User: The target is an N-acetylglutamate synthase-like GNAT family acetyltransferase from Thermosporothrix.

Target sequence: MNEEIRVRRATEHDIEILTDLRVAFLSQIYEVQNPQALWKNTYQYMCEKVPSGGFVSWIAEVNGTVVGTSGLVFFDPPPSARLGTGREAYILNMYTLPEWRGRGIASRLLSALIQFARESGAWRIWLSATDEGKPVYEKHGFVTRGQGKQTEMELLLS

Starting binder sequence: SELRRVRNALLSTQIWIKLGKYRKEFLKERIKEVKEKMKDKKKAKKMLKKLRRSLKRVLAELKELYKTEKALKKEVKKVEPEYKAAGLSD

Folding the sequences together gives this model.
């Protein structure tokens, strides 16, 4: 019986699994009204963004089965006075199947994303943490923000 | 605990079943679309062959997942009374 956990970068061959586990993740934290439409729309997103590099992911496998996923997207606002670049990274899609939780998978995936973001020139990484995920991120040096001199505002469109 | 492990395995299996059902419905819709709308009959035949092979694979995977779900539900029924009788919890 081989239970070795392998962490690797996802490719276009993993689009269906990435779609599957993102839908599972969102369904865990939100009430999804139309899960078939969510699956289809997510699949279309992954078909476009995974090959282009617009969605970067490391996945965890056991015996060829993906049991954990992650996601990283970049955006490039103009550089600020305090930055060498404007590049930022956003972590999303951190999810491990219930059977495989508590084995350090999320930390291994997070370490790979942080390293890639650093190597890609990002000066900071953002995320929105669930209560369960917060301690994992804190162990990797993430801090809860609250020290801004500017107020964040939003307008919901549509 | 052994009860928690078995319950988590059951939850994971149920997640895969739901996702398999979504993939099944997507493939059925895609097959219908290709049959009704694709103009190039040679390309349509080739694509339908791939889609039908994928659908057959998903159906086989779902069959095995349902078997695993039944086995895990039986295991929960076996283990849960032992934990309740001993005053244990997840």
């Amino acid at each position: 019986m081989n239970e070795e956990i392998r962490v690797r970068r996802a490719t276009e061959h993993d689009i269906e699994i990435l779609t599957d586990l993102r839908v599972a993740f969102l369904s865990q934290i939100y009430e999804v009204q139309n899960p078939q439409a969510l699956w289809k729309n997510t699949y279309q997103y992954m078909c476009e963004k995974v090959p282009s590099g617009g969605f970067v992911s490391w996945i965890a496998e056991v015996n060829g089965t993906v049991v954990g996923t992650s996601g990283l997207v970049f955006f490039d606002p103009p550089p600020s006075a305090r930055l060498g670049t404007g590049r930022e990274a956003y972590i999303l899609n951190m999810y491990t199947l219930p059977e495989w939780r508590g084995r350090g998978i999320a930390s291994r995936l997070l370490s790979a994303l942080i390293q890639f973001a650093r190597e890609s020139g990002a000066w900071r990484i953002w995320l929105s943490a669930t209560d369960e995920g917060k301690p994992v991120y804190e162990k990797h040096g993430f801090v809860t923000r609250g020290q801004g001199k500017q107020t964040e505002m939003e307008l919901l469109l549509s | 605990s052994e009860l928690r492990r078995v319950r988590n395995a059951l939850l994971s299996t149920q997640i895969w079943i739901k996702l398999g059902k979504y993939r099944k419905e997507f493939l059925k819709e895609r097959i219908k679309e290709v049959k009704e709308k694709m103009k190039d009959k040679k390309k349509a035949k080739k694509m339908l062959k791939k889609l039908r092979r994928s659908l057959k694979r998903v159906l086989a995977e779902l069959k095995e997942l349902y078997k695993t779900e039944k086995a895990l539900k039986k295991e929960v029924k076996k283990v849960e009374p032992e934990y309740k009788a001993a005053g244990l919890s997840d």

The structures and binding effects discussed here may be plausible, but all are computed rather than measured.

For the first trial, should I prioritize Leu27→Lys when choosing which binders to make?

Advisor: Yes, predicted binding rises. Leu27, on the binder's first helix, has no steady contact with the target, whereas lysine forms a salt bridge with the target's Glu16. That new pairing probably explains the gain. Lys27 is carried forward into the parent sequence, the best design so far.

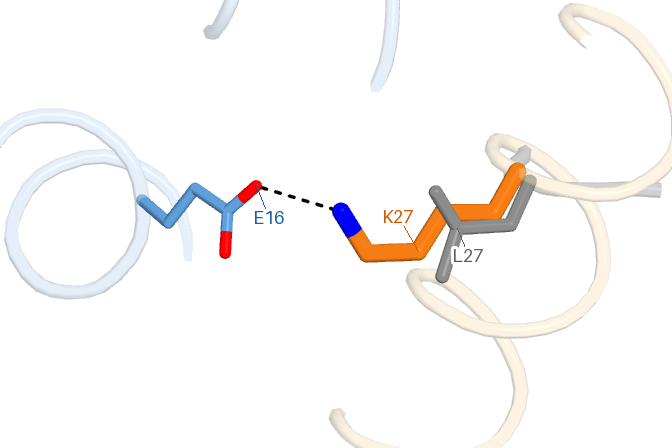
Leu27→Lys beside the target's Glu16, with the old side chain in gray, the new one in orange and the target residue in blue. The close-ups each come from a single predicted structure, whose polar contacts are dashed; the text counts only contacts that most of the models share.

User: Characterise the effect of Arg23→Lys on binding to the target.

Advisor: Very unfavourable: predicted binding suffers badly. The binder's Arg23, on the same helix, forms salt bridges with the target's Glu16 and Asp20 and rests against its Trp39. Lysine keeps Asp20 and Trp39 but loses Glu16. Arginine's broad guanidinium group can apparently span two acids where lysine's single amino group cannot, so Arg23 stays.

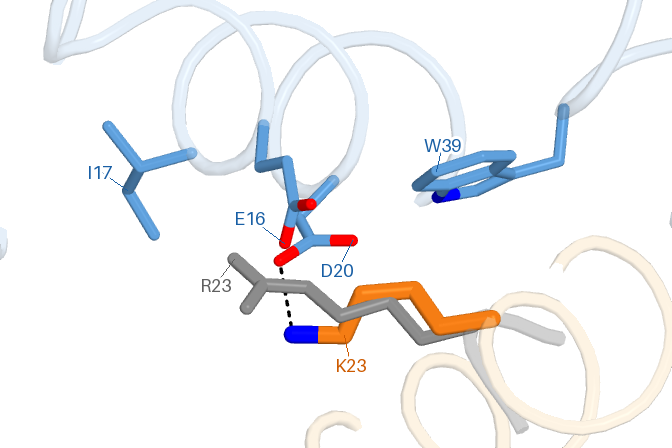
Arg23→Lys with the target's Glu16, Ile17, Asp20 and Trp39.

User: What does Met38→Ala do to the binder's affinity?

Advisor: Nothing meaningful; computed affinity holds steady. Position 38 lies in a binder loop, where neither methionine nor alanine makes lasting contact with the target. The parent sequence keeps Met38.

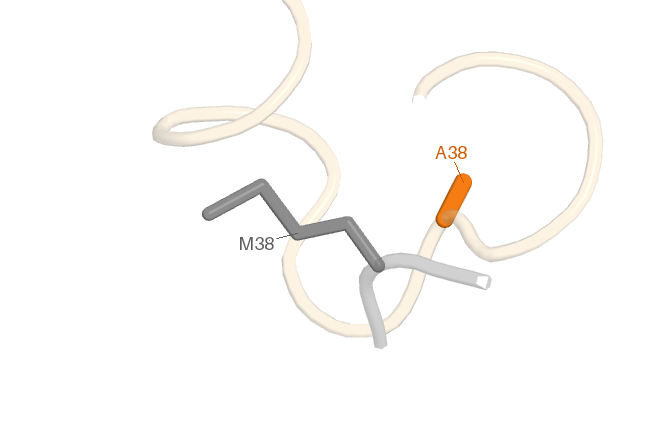
Met38→Ala, with no target residue near enough to be drawn.

User: Does Leu19→Gln weaken or strengthen binding?

Advisor: It greatly weakens predicted binding. Leu19, on the binder's first helix, lies against the target's Asp20 and Val23, and with glutamine no reliable bound arrangement emerges. A polar amide may be costly to bury beside a valine if it finds no hydrogen-bond partner. The change is dropped.

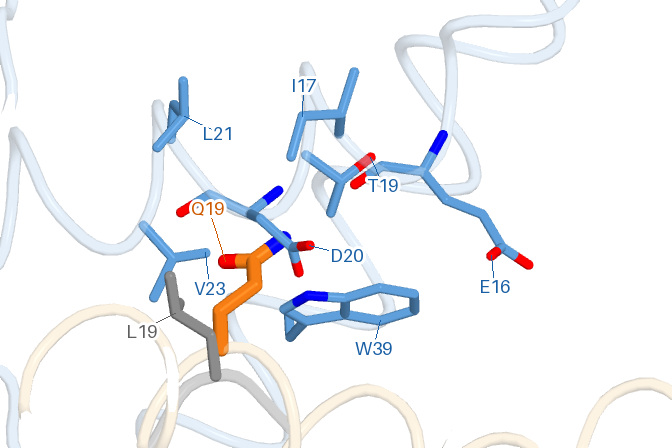
Leu19→Gln overlaid on the parent's pose, among target residues including Asp20, Val23 and Trp39.

User: Should I prioritize Asn8→Phe together with Leu11→Met?

Advisor: No, predicted binding falls. Both positions sit early in the binder's first helix and touch Pro98 of the target. Phe8 keeps that contact and also reaches the target's Glu99, while Met11 still meets Pro98. The contacts do not explain the decline, and this trial alone cannot assign it to either change. Neither is kept.

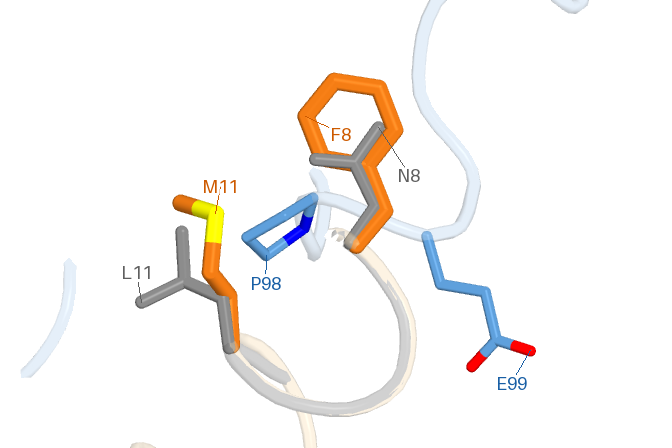
Asn8→Phe and Leu11→Met near the target's Pro98 and Glu99.

User: How would you characterise the effect of Lys27→Arg?

Advisor: Strongly unfavourable for modelled binding. The parent's Lys27 pairs with the target's Glu16, but the arginine variant cannot be placed on the target with confidence. Positive charge alone is evidently not enough. Perhaps the bulkier tip fits poorly at an acid already engaged by the binder's Arg23. Lys27 remains.

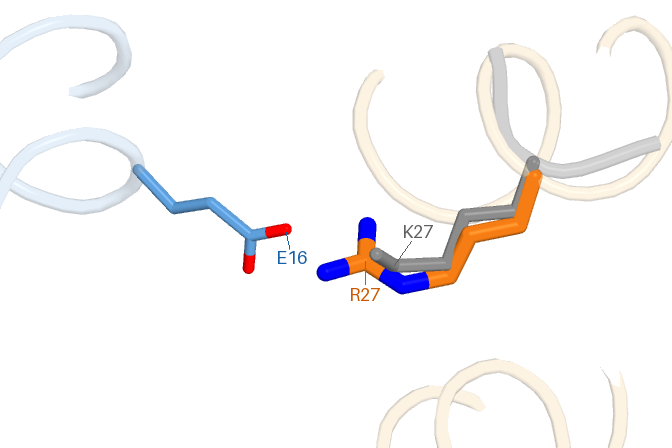
Lys27→Arg superimposed on the parent's pose, next to the target's Glu16.

User: What does Arg23→Phe do to affinity?

Advisor: It lowers predicted affinity sharply, leaving no dependable model of the complex. A phenyl ring could in principle lie against the target's Trp39, but it cannot replace arginine's salt bridges to Glu16 and Asp20. Together with the lysine result, this suggests that the site needs both charge and arginine's shape. The parent sequence stands.

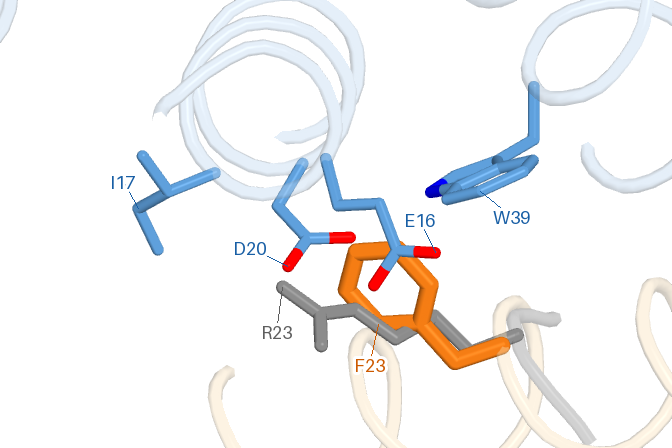
Arg23→Phe laid onto the parent's pose, with the target's Glu16, Ile17, Asp20 and Trp39.

User: Does combining Leu19→Phe with Tyr22→Lys weaken or strengthen binding?

Advisor: The pair is predicted to weaken it severely, and the binder's placement becomes uncertain. Tyr22, on the first helix, normally contacts the target's Val23, Pro35, Gln36 and Trp39, a largely nonpolar patch that should suit a ring better than a charged chain. Phenylalanine might also crowd the target's Asp20 and Val23, where Leu19 sits. Either change could be responsible, and both are discarded.

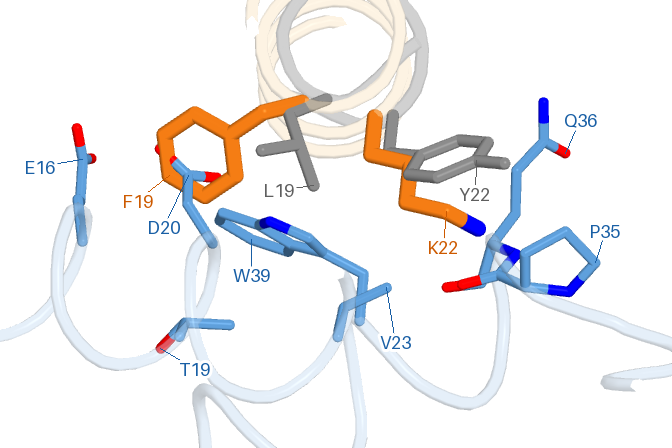
Leu19→Phe and Tyr22→Lys on the parent's pose, with target residues including Asp20, Val23, Pro35, Gln36 and Trp39.

User: Is Leu11→Gly a change to prioritize?

Advisor: No, binding is expected to fall. Leucine leans on the target's Pro98, and glycine, with no side chain, loses that contact. Glycine also tends to destabilize helices, so lost packing and a looser helix may both contribute. Leu11 is retained.

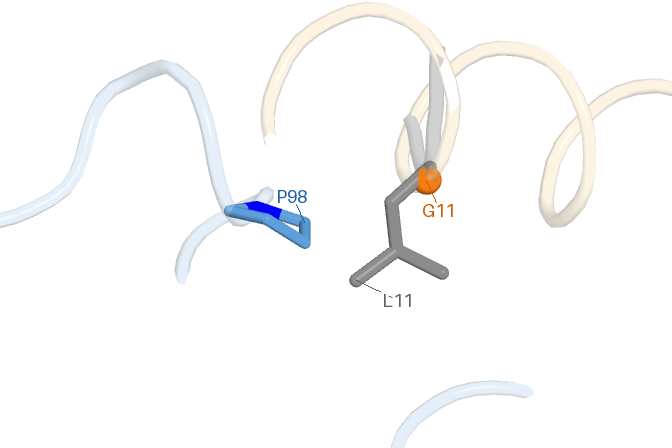
Leu11→Gly beside the target's Pro98.

User: Characterise the effect of Phe26→Ile.

Advisor: Highly unfavourable: computed binding drops a long way. Phe26, on the binder's first helix, nestles against Trp39, Lys40 and Tyr43 on a target helix, while the isoleucine variant yields no trustworthy complex. Isoleucine is hydrophobic too, but it is shorter and branched, and probably cannot match a flat ring against those aromatic neighbours. Phe26 stays.

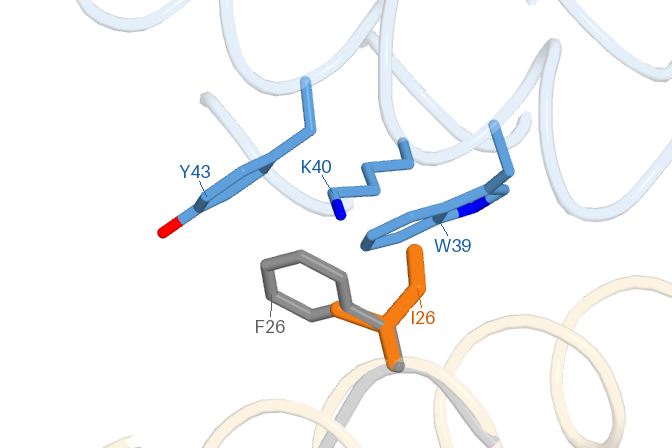
Phe26→Ile overlaid on the parent's pose, facing the target's Trp39, Lys40 and Tyr43.

User: What do Glu25→Lys and Phe26→Leu together do to affinity?

Advisor: They lower predicted affinity steeply, and no convincing binding arrangement is found. The binder's Glu25 only grazes the target's Gln36, whereas Phe26 fits against Trp39, Lys40 and Tyr43. Losing the ring is a plausible cause, given the isoleucine result, but the charge reversal at position 25 cannot be ruled out. Neither change is adopted.

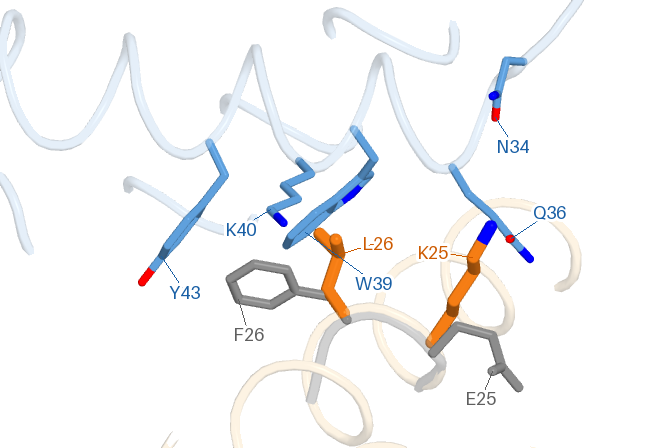
Glu25→Lys and Phe26→Leu placed on the parent's pose, with the target's Asn34, Gln36, Trp39, Lys40 and Tyr43.

User: Does Asn8→Phe on its own weaken or strengthen binding?

Advisor: Neither; predicted binding is about steady. Phenylalanine touches the target's Pro98 just as asparagine does, and the extra bulk brings no evident benefit. This suggests that the earlier decline with Phe8 and Met11 comes from the methionine, alone or in combination. The parent sequence keeps Asn8.

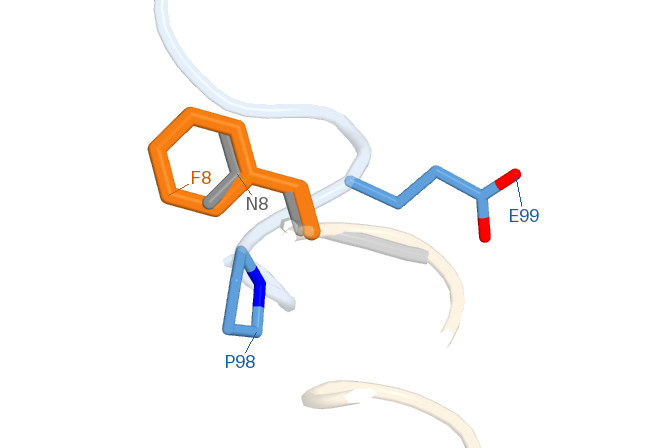
Asn8→Phe near the target's Pro98 and Glu99.

User: Should I prioritize Ile15→Ala paired with Arg23→Lys?

Advisor: No, modelled binding falls heavily, and the binder adopts a different pose. Ile15, on the first helix, touches the target's Pro98 in the parent, but Ala15 meets its Pro35 instead. Lys23 again holds the target's Asp20 and Trp39 while losing Glu16. Since that lysine is very damaging by itself, the alanine's share is unclear. Both changes are set aside.

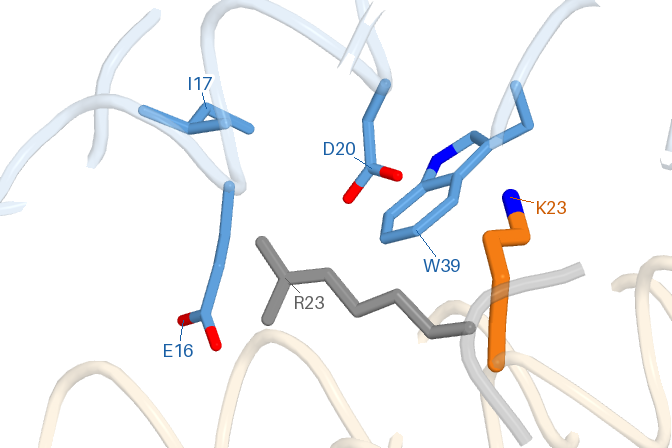
The Arg23→Lys change of this pair, with the target's Glu16, Ile17, Asp20 and Trp39.

User: Characterise the combined effect of Tyr22→Asp and Arg23→Lys.

Advisor: Very unfavourable: predicted binding deteriorates greatly, with no credible placement on the target. Aspartate puts a short, charged group where the binder's tyrosine covers the target's Val23, Pro35, Gln36 and Trp39. That may add to the harm of giving up arginine's two salt bridges, but its effect is not isolated. The parent sequence is unchanged.

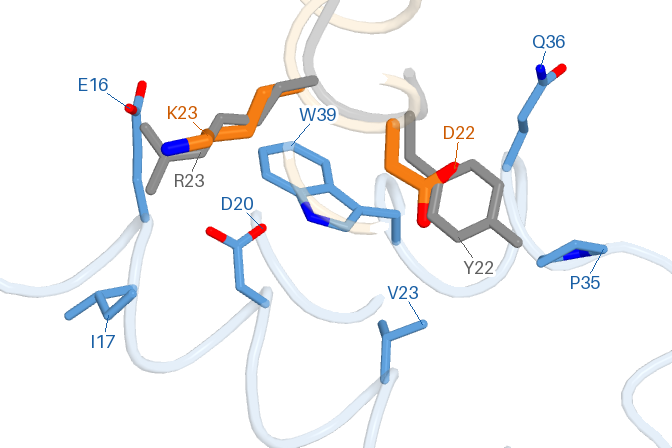
Tyr22→Asp and Arg23→Lys superimposed on the parent's pose, with target residues including Glu16, Asp20, Val23, Pro35 and Trp39.

User: What do Asn8→Asp and Leu19→Ala together do to affinity?

Advisor: They raise predicted affinity. The binder's Asp8 keeps the contact with the target's Pro98 and adds one with Glu99. Ala19 still touches the target's Asp20 but no longer reaches Val23. Alanine favors helices and buries no polar group, so it may let the binder settle comfortably where glutamine does not. The contacts offer no clear explanation, however, and neither change can be credited alone. Both join the parent sequence.

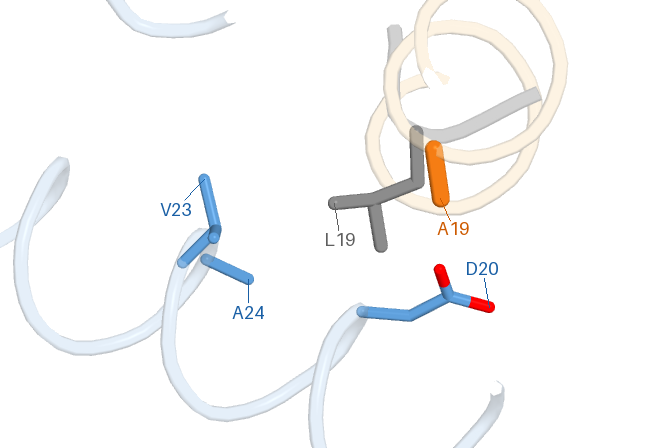
The Leu19→Ala change of this pair, beside the target's Asp20, Val23 and Ala24.

User: Which design is best overall, and what does this target want from a binder?

Advisor: The best design carries Asn8→Asp, Leu19→Ala and Leu27→Lys. Its predicted binding is far better than that of the starting design, and its interface is modelled with confidence.

Final binder sequence: SELRRVRDALLSTQIWIKAGKYRKEFKKERIKEVKEKMKDKKKAKKMLKKLRRSLKRVLAELKELYKTEKALKKEVKKVEPEYKAAGLSD

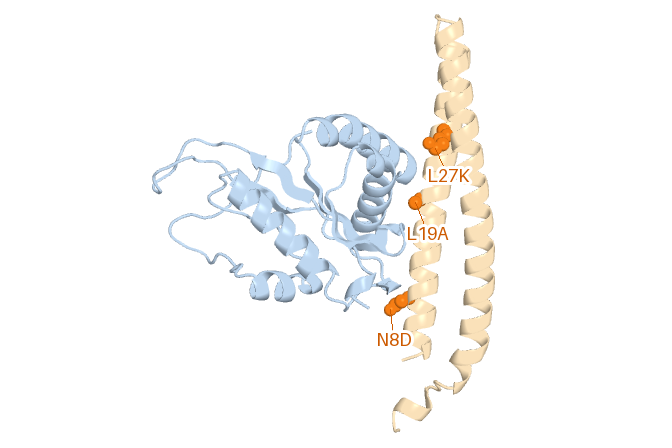
The whole final complex, with the target in pale blue, the binder in pale orange and the side chains that differ from the start as orange spheres.

The predictions favor an interface carried by the binder's first helix. They favor arginine at position 23, spanning the target's Glu16 and Asp20, and lysine at 27, also pairing with Glu16. Position 26 appears to need an aromatic ring against the target's Trp39, Lys40 and Tyr43. Tyr22 looks worth keeping for its packing and its backbone hydrogen bond to the target's Gln36, though it is never changed alone.

Nearer the start of the helix, the predictions favor leucine at 11 against the target's Pro98, and a nonpolar residue at 19, with alanine plus Asp8 the best combination tried. The binder's Ile15 and Trp16 add hydrophobic packing around the target's Leu97, Ser12 hydrogen-bonds to the backbone of the target's Glu99, and Glu29 forms a salt bridge with the target's Lys40, although none of these is tested individually.

Binder position 8 and loop position 38 seem tolerant. The predictions argue against glycine at 11, glutamine at 19, replacing Arg23, losing the ring at 26, and treating lysine and arginine as interchangeable.